# Nanobody edits against an HPt domain-containing protein

A tyrosine, followed directly by a proline within a helix, marks the site considered here on an HPt domain-containing protein from a Syntrophobacteraceae bacterium. All structures and effects on binding below are a model's predictions, plausible at best, and none has been measured.

Target sequence: MERVEGDRELLRELLHLYFQEYPKLLAGISLAIDSRQADHVERLAHSLKSALLNLSAKPAADAAYHVERLGRDSKFQEAAASLTLLKKQLEVLHNAMVQHLKTSLP

Starting nanobody: QVQLVESGGGLVQPGGSLRLSCVASGFTFDDLLANWFRQAPGKEREFVAGVILVLGRTYYADSVKGRFTVSRDDAKNTVYLQMNSLKPEDTGVYYCKRDYLYRPEDLWGQGTQVTVSS

Predicted complex (target, then binder):
């Protein structure tokens, strides 16, 4: 796994974009579940899943996919429980990414 | 620790108004969403209104649109629910719920009773 400096800078940019966007997606998903808007749960969870796949965060992306599917099927109680698990995965991912950025700085 | 305290409930006649408050104590930099729910006796808890805190965008259940307004005072860590033109079907316990980015479980207040009756 070699890396040129350009690829490290691209990863840093992707992480900063992710940090700006995922709280908004998560808040939207939570509101859509609470207000029982199935199409919004599916759409927003799909967007979060795609962002996580771009970061190669497979466990978190799988958790987002479960929320997406449950939203599609209008299973809001199960979606709320799945959202709790997704939040745990996002916390783990967040801490890992912060640590990675620390080791990438001069 | 973050704690939520609701207040402002009471007994009011139909057509009246009440303003509910939800005060969050403690540091809440990861605060995503504040919602109001209500529960009438023998019924499931239902969504009433909410605000996506990172966007400032509000949303209302159809049954309360035009009558209820959510607002916030970030300096006081408080979210309000202004309830106007109250009807007997608005009777119930009103709960504040907060979602946080780094807390997997939602945080709920203790609830405040709203009773609308002649």
């Amino acid at each position: 796994m070699e890396r040129v400096e350009g690829d490290r800078e691209l990863l840093r940019e992707l992480l900063h974009l992710y940090f700006q966007e995922y709280p908004k997606l998560l808040a939207g998903i939570s509101l859509a579940i609470d207000s029982r808007q199935a199409d919004h749960v599916e759409r927003l969870a799909h967007s979060l899943k795609s962002a996580l796949l771009n970061l190669s965060a497979k466990p978190a992306a799988d958790a987002a996919y479960h929320v997406e599917r449950l939203g599609r099927d209008s299973k809001f109680q199960e979606a709320a429980a799945s959202l709790t698990l997704l939040k745990k995965q996002l916390e783990v991912l967040h801490n890992a990414m912060v640590q990675h950025l620390k080791t990438s700085l001069p | 620790q973050v704690q939520l305290v609701e207040s402002g409930g009471g007994l009011v006649q139909p057509g009246g108004s009440l303003r509910l408050s939800c005060v969050a104590s403690g540091f809440t930099f990861d605060d995503l969403l504040a919602n109001w729910f209500r529960q009438a006796p023998g019924k499931e808890r239902e969504f009433v209104a909410g605000v996506i805190l990172v966007l400032g965008r509000t949303y209302y259940a159809d049954s309360v649109k035009g009558r209820f307004t959510v607002s916030r005072d970030d300096a006081k860590n408080t979210v309000y629910l202004q309830m106007n033109s109250l009807k007997p079907e608005d009777t119930g316990v009103y709960y504040c719920k907060r979602d946080y980015l780094y807390r997997p479980e939602d945080l709920w207040g203790q609830g405040t009773q709203v009773t609308v009756s002649s």

Numbering runs sequentially along each chain and follows no antibody scheme. Each round makes one edit to the incumbent, the best design so far. The first incumbent is the starting nanobody, which the calculation cannot place reliably on the target.

## Round 1: Y59I

Y59I, in the binder's CDR2, is predicted to bind worse than the incumbent. Isoleucine replaces an aromatic ring and its hydroxyl with a smaller, branched hydrocarbon. Neither version docks reliably, so no particular contact can be blamed, and Tyr59 stays.

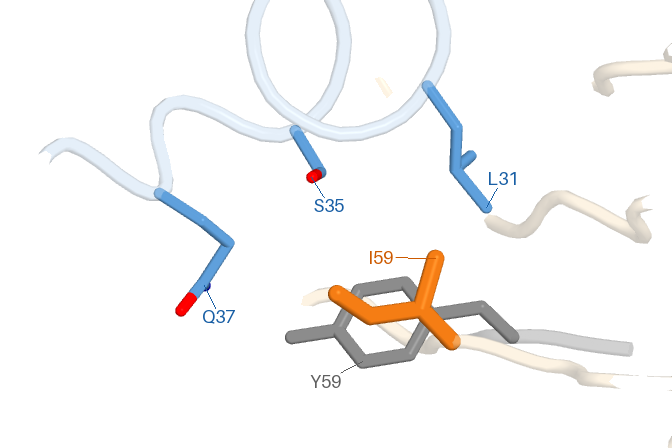
Y59I near target Leu31, Ser35 and Gln37, with the old side chain in gray, the new one in orange and target residues in blue. Only one of the repeated predictions is pictured each time, with dashes for its possible hydrogen bonds; the text goes by what most predictions agree on, which may be fewer bonds.

## Round 2: E105D

The calculation disfavors E105D in CDR3. Aspartate keeps the negative charge but holds it one methylene closer to the backbone. The binding mode is uncertain before and after, leaving the result unexplained. The binder keeps Glu105.

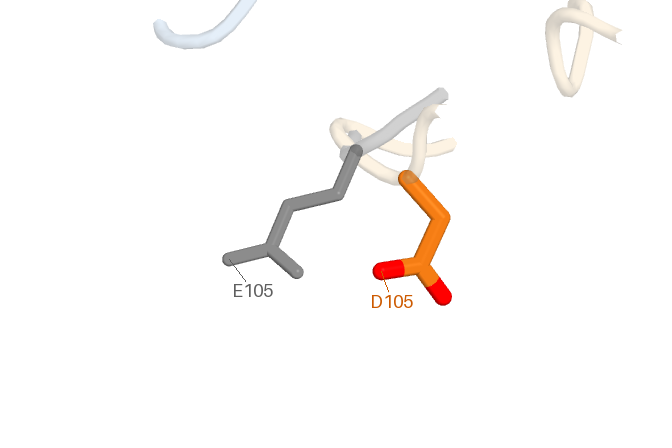
E105D, with no target residue close enough to be drawn.

## Round 3: K97N

K97N, at the base of CDR3, is also disfavored. A long, positively charged side chain becomes a short, neutral amide that can form hydrogen bonds but no salt bridge. Neither residue has an identifiable target partner at this stage, and Lys97 remains.

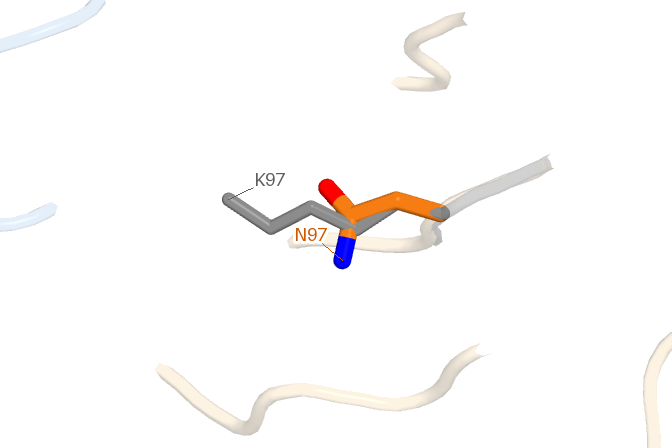
K97N, with the old binder laid onto the new pose and no target residue near enough to show.

## Round 4: P104D

Predicted binding worsens with P104D. The edit adds a negative charge to CDR3 and removes the ring that restrains its backbone. A looser loop is a possible cost, though neither model is certain enough to show it. The edit is dropped.

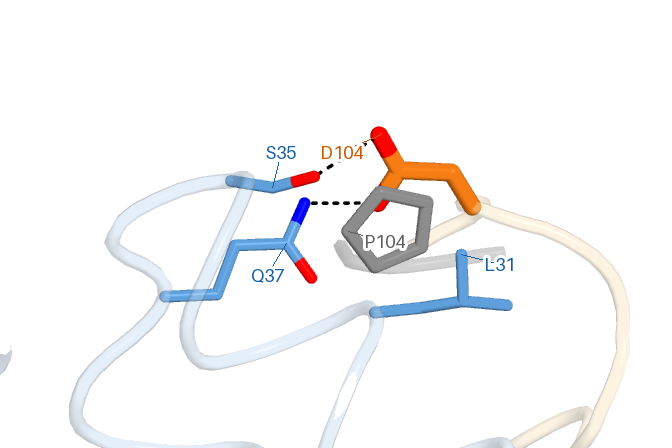
P104D near target Leu31, Ser35 and Gln37, with the old binder laid onto the new pose.

## Round 5: L55W

With L55W in CDR2, the nanobody is predicted to bind worse. Tryptophan offers more surface for burial than leucine, but it also needs more room. The added bulk brings no settled interface, and Leu55 is retained.

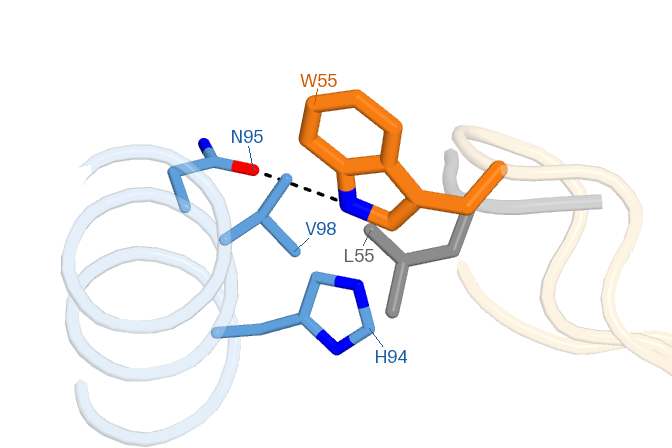
L55W near target His94, Asn95 and Val98, with the old binder superposed on the new pose.

## Round 6: L32R

L32R in CDR1 is disfavored by the calculation. A hydrophobic side chain gives way to a long, charged one, which is costly to bury without a partner. Whether that matters here is unclear, since docking remains ambiguous. Leu32 stays.

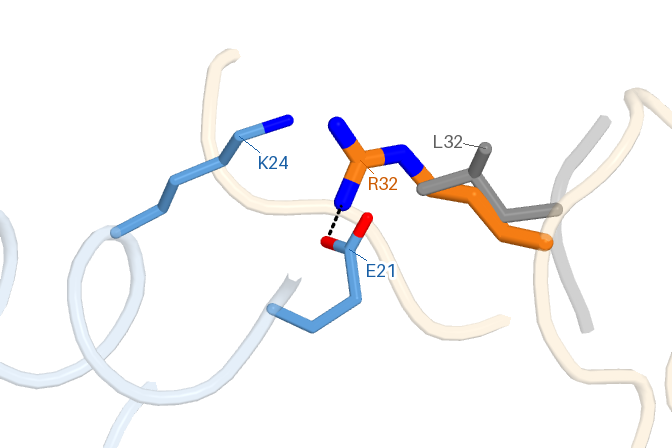
L32R near target Glu21 and Lys24, with the old binder laid onto the new pose.

## Round 7: L101A

The CDR3 edit L101A is predicted to weaken binding. Alanine trims the side chain to a methyl group, giving up most of the nonpolar surface available for packing. No dependable contacts exist to confirm that explanation, and the incumbent stands.

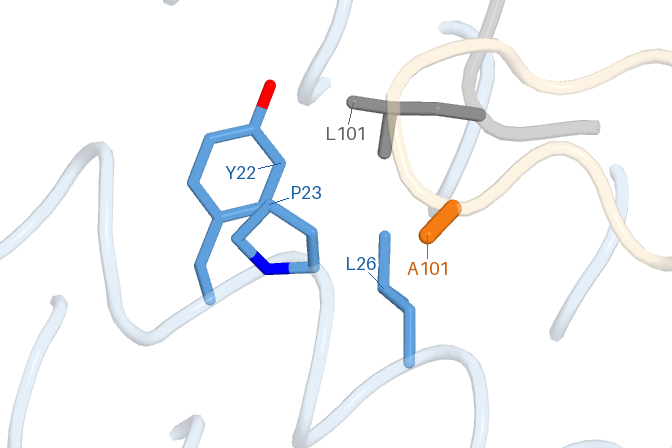
L101A beside target Tyr22, Pro23 and Leu26.

## Round 8: Y102S

The calculation likewise disfavors Y102S, the next position in CDR3. Serine preserves a hydroxyl but lacks the tyrosine's ring and reach. Both designs are placed too uncertainly to tell which feature matters, and Tyr102 is kept.

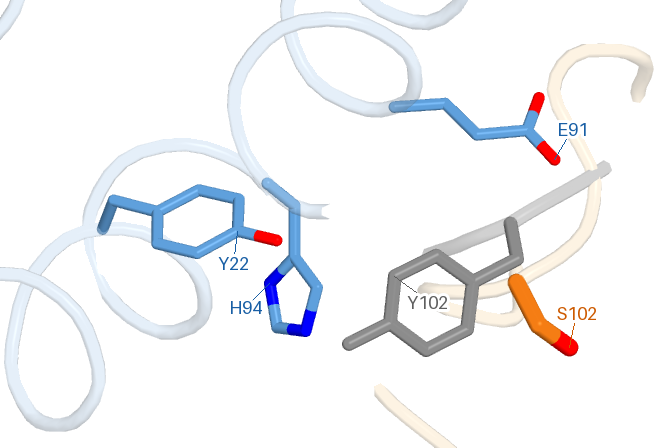
Y102S beside target Tyr22, Glu91 and His94.

## Round 9: R103T

R103T is predicted to bind worse. It removes a positive charge from CDR3 and introduces a short, beta-branched residue with different backbone preferences. The unresolved poses cannot separate these effects. The binder retains Arg103.

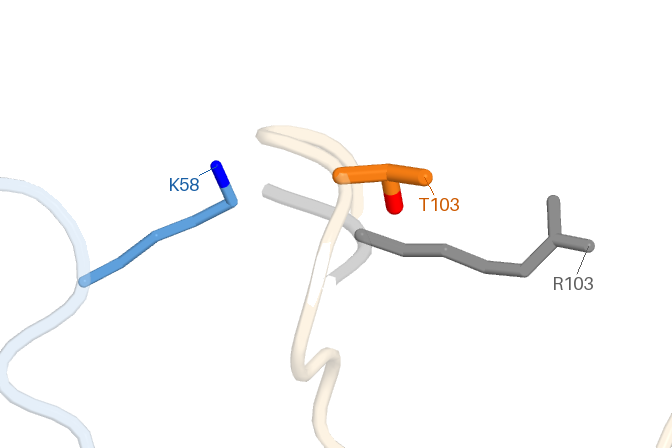
R103T near target Lys58, with the old binder superposed on the new pose.

## Round 10: T58I

In CDR2, T58I is disfavored. Isoleucine shares threonine's branching but replaces its hydroxyl with hydrocarbon, making the position more hydrophobic. No trustworthy interface emerges to account for the result, and the edit is discarded.

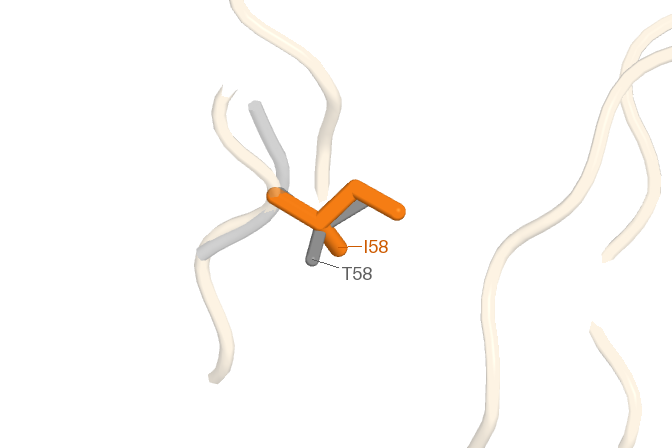
T58I, with the old binder laid onto the new pose and no target residue in drawing range.

## Round 11: K97M

Predicted binding is worse with K97M. Methionine approximates the length and flexibility of lysine without its charge. Since asparagine is also disfavored here, the shared loss of positive charge may be responsible, although none of these designs has a reliable pose. Lys97 stays.

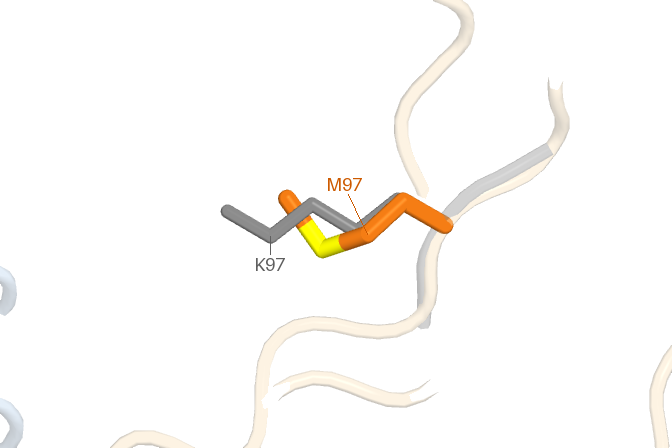
K97M, with the old binder superposed on the new pose and no target residue close enough to draw.

## Round 12: I52L

The calculation disfavors I52L in CDR2. The two residues are hydrophobic isomers, differing in where the side chain branches. Shape may therefore matter here, but the orientation on the target is still undetermined. Ile52 is retained.

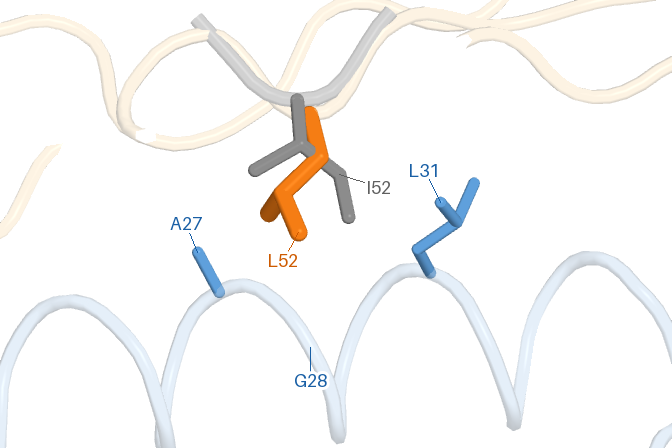
I52L beside target Ala27, Gly28 and Leu31.

## Round 13: F29S

F29S in CDR1 is predicted to bind far better. The design with Phe29 has no dependable placement, and the small, polar Ser29 makes no persistent contact with the target, so its own contacts do not explain the gain.

A phenylalanine at this position commonly tucks into the antibody domain and helps set the shape of CDR1. Removing it may let the loop present neighboring residues differently, though that is an inference. The F29S design becomes the incumbent.

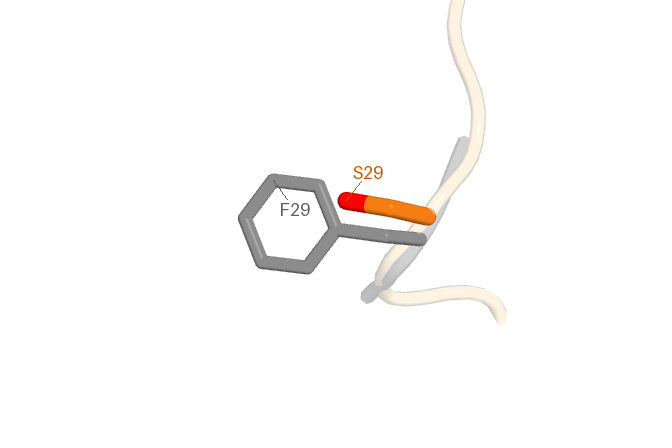
F29S, with no target residue near enough to be drawn.

## Round 14: L33V

The calculation strongly favors L33V, also in CDR1. In the incumbent, binder Leu33 rests against target Ser30 and Leu31. Val33 keeps the contact with Leu31 but meets Ala27 in place of Ser30, and binder Leu32 gains a contact with Ala27 as well.

Target Ala27 and Leu31 lie one helical turn apart and form a nonpolar patch, where the small alanine leaves room for a close approach. The shorter valine plausibly lets CDR1 settle onto this patch, bringing its neighbor along. The edit is carried forward, giving F29S/L33V.

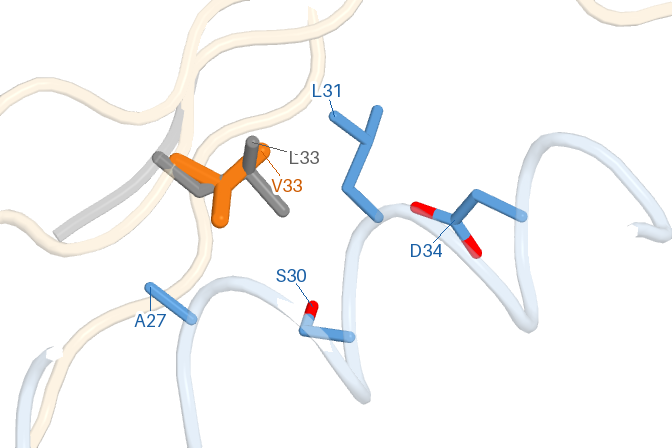
L33V beside target Ala27, Ser30, Leu31 and Asp34.

## Round 15: D106P

D106P, near the end of CDR3, is predicted to bind better. Neither aspartate nor proline maintains a contact with the target, so the effect appears indirect. Proline may hold the loop in a suitable shape, or losing the negative charge may help, and this edit cannot distinguish the two. The incumbent is now F29S/L33V/D106P.

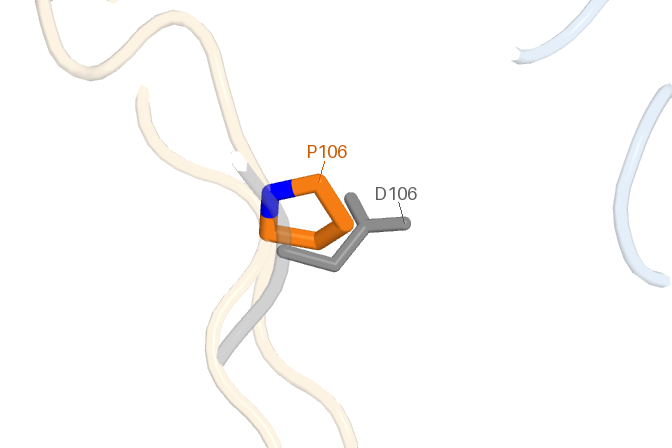
D106P, with no target residue within drawing range.

## Round 16: D31G

D31G in CDR1 leaves predicted binding essentially unchanged. Neither binder Asp31 nor its glycine replacement engages the target consistently, which fits a dispensable side chain. Elsewhere, binder Tyr102 loses its hydrogen bond to target His94, with no clear net cost. The edit is not adopted.

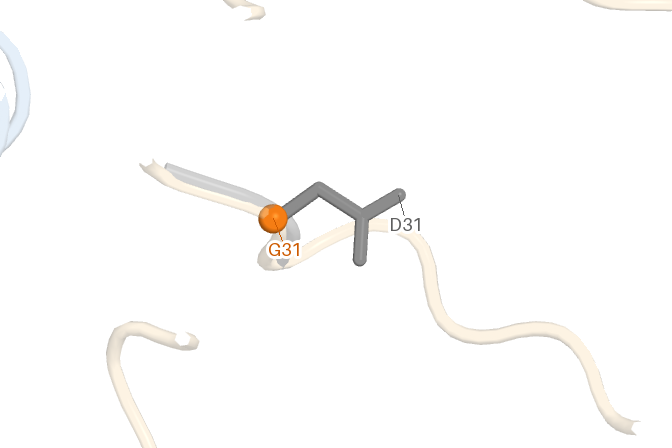
D31G, with no target residue close enough to show.

## The resulting design

The best design is F29S/L33V/D106P. It is predicted to bind far better than the starting nanobody, and its interface is modelled with confidence.

Final nanobody: QVQLVESGGGLVQPGGSLRLSCVASGFTSDDLVANWFRQAPGKEREFVAGVILVLGRTYYADSVKGRFTVSRDDAKNTVYLQMNSLKPEDTGVYYCKRDYLYRPEPLWGQGTQVTVSS

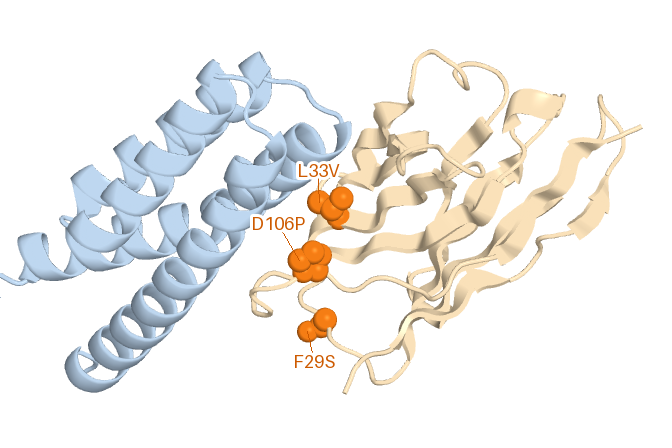
The whole final complex, with the target in pale blue, the binder in pale orange and the side chains that differ from the start as orange spheres.

## What this target wants from a binder

The predictions favor compact hydrophobic side chains along the target helix running from Tyr22 to Ser35. Binder Val33 and Ile52 cover Ala27 and Leu31, binder Leu32 lies against Pro23, Leu26 and Ala27, and binder Leu101 meets Tyr22 and Pro23. Valine is strongly preferred to leucine at position 33. Around this core, binder Val54 and Leu55 touch target Lys24, and binder Tyr59 touches Gln37. The framework contributes aromatic surface, with Phe47 against target Leu31, Asp34 and Ser35, and Phe37 against Asp34.

The modelled polar contacts call for complementary charges. Target Asp34 forms a salt bridge with binder Lys97 and a hydrogen bond with binder Asn35. Binder Asp99 pairs with target Lys87 and hydrogen-bonds to Ser30. Along that lysine's helix, binder Tyr100 and Arg103 make backbone hydrogen bonds with Lys87, while binder Pro104 makes one with Thr84 and rests on Lys88. The ring of binder Tyr102 lies against target Glu91 and His94, although its hydrogen bond to His94 appears expendable.

The calculation argues against neutralizing binder Lys97, placing arginine at 32, shrinking Leu101 or Tyr102, and the substitutions tried at 52, 55, 58, 59 and 103 to 105. Many of these results fit the final contacts, but all come from designs with uncertain poses and may not transfer. Away from the interface, the predictions favor serine over phenylalanine at binder position 29 and proline over aspartate at 106, possibly because these residues shape the loops that meet the target.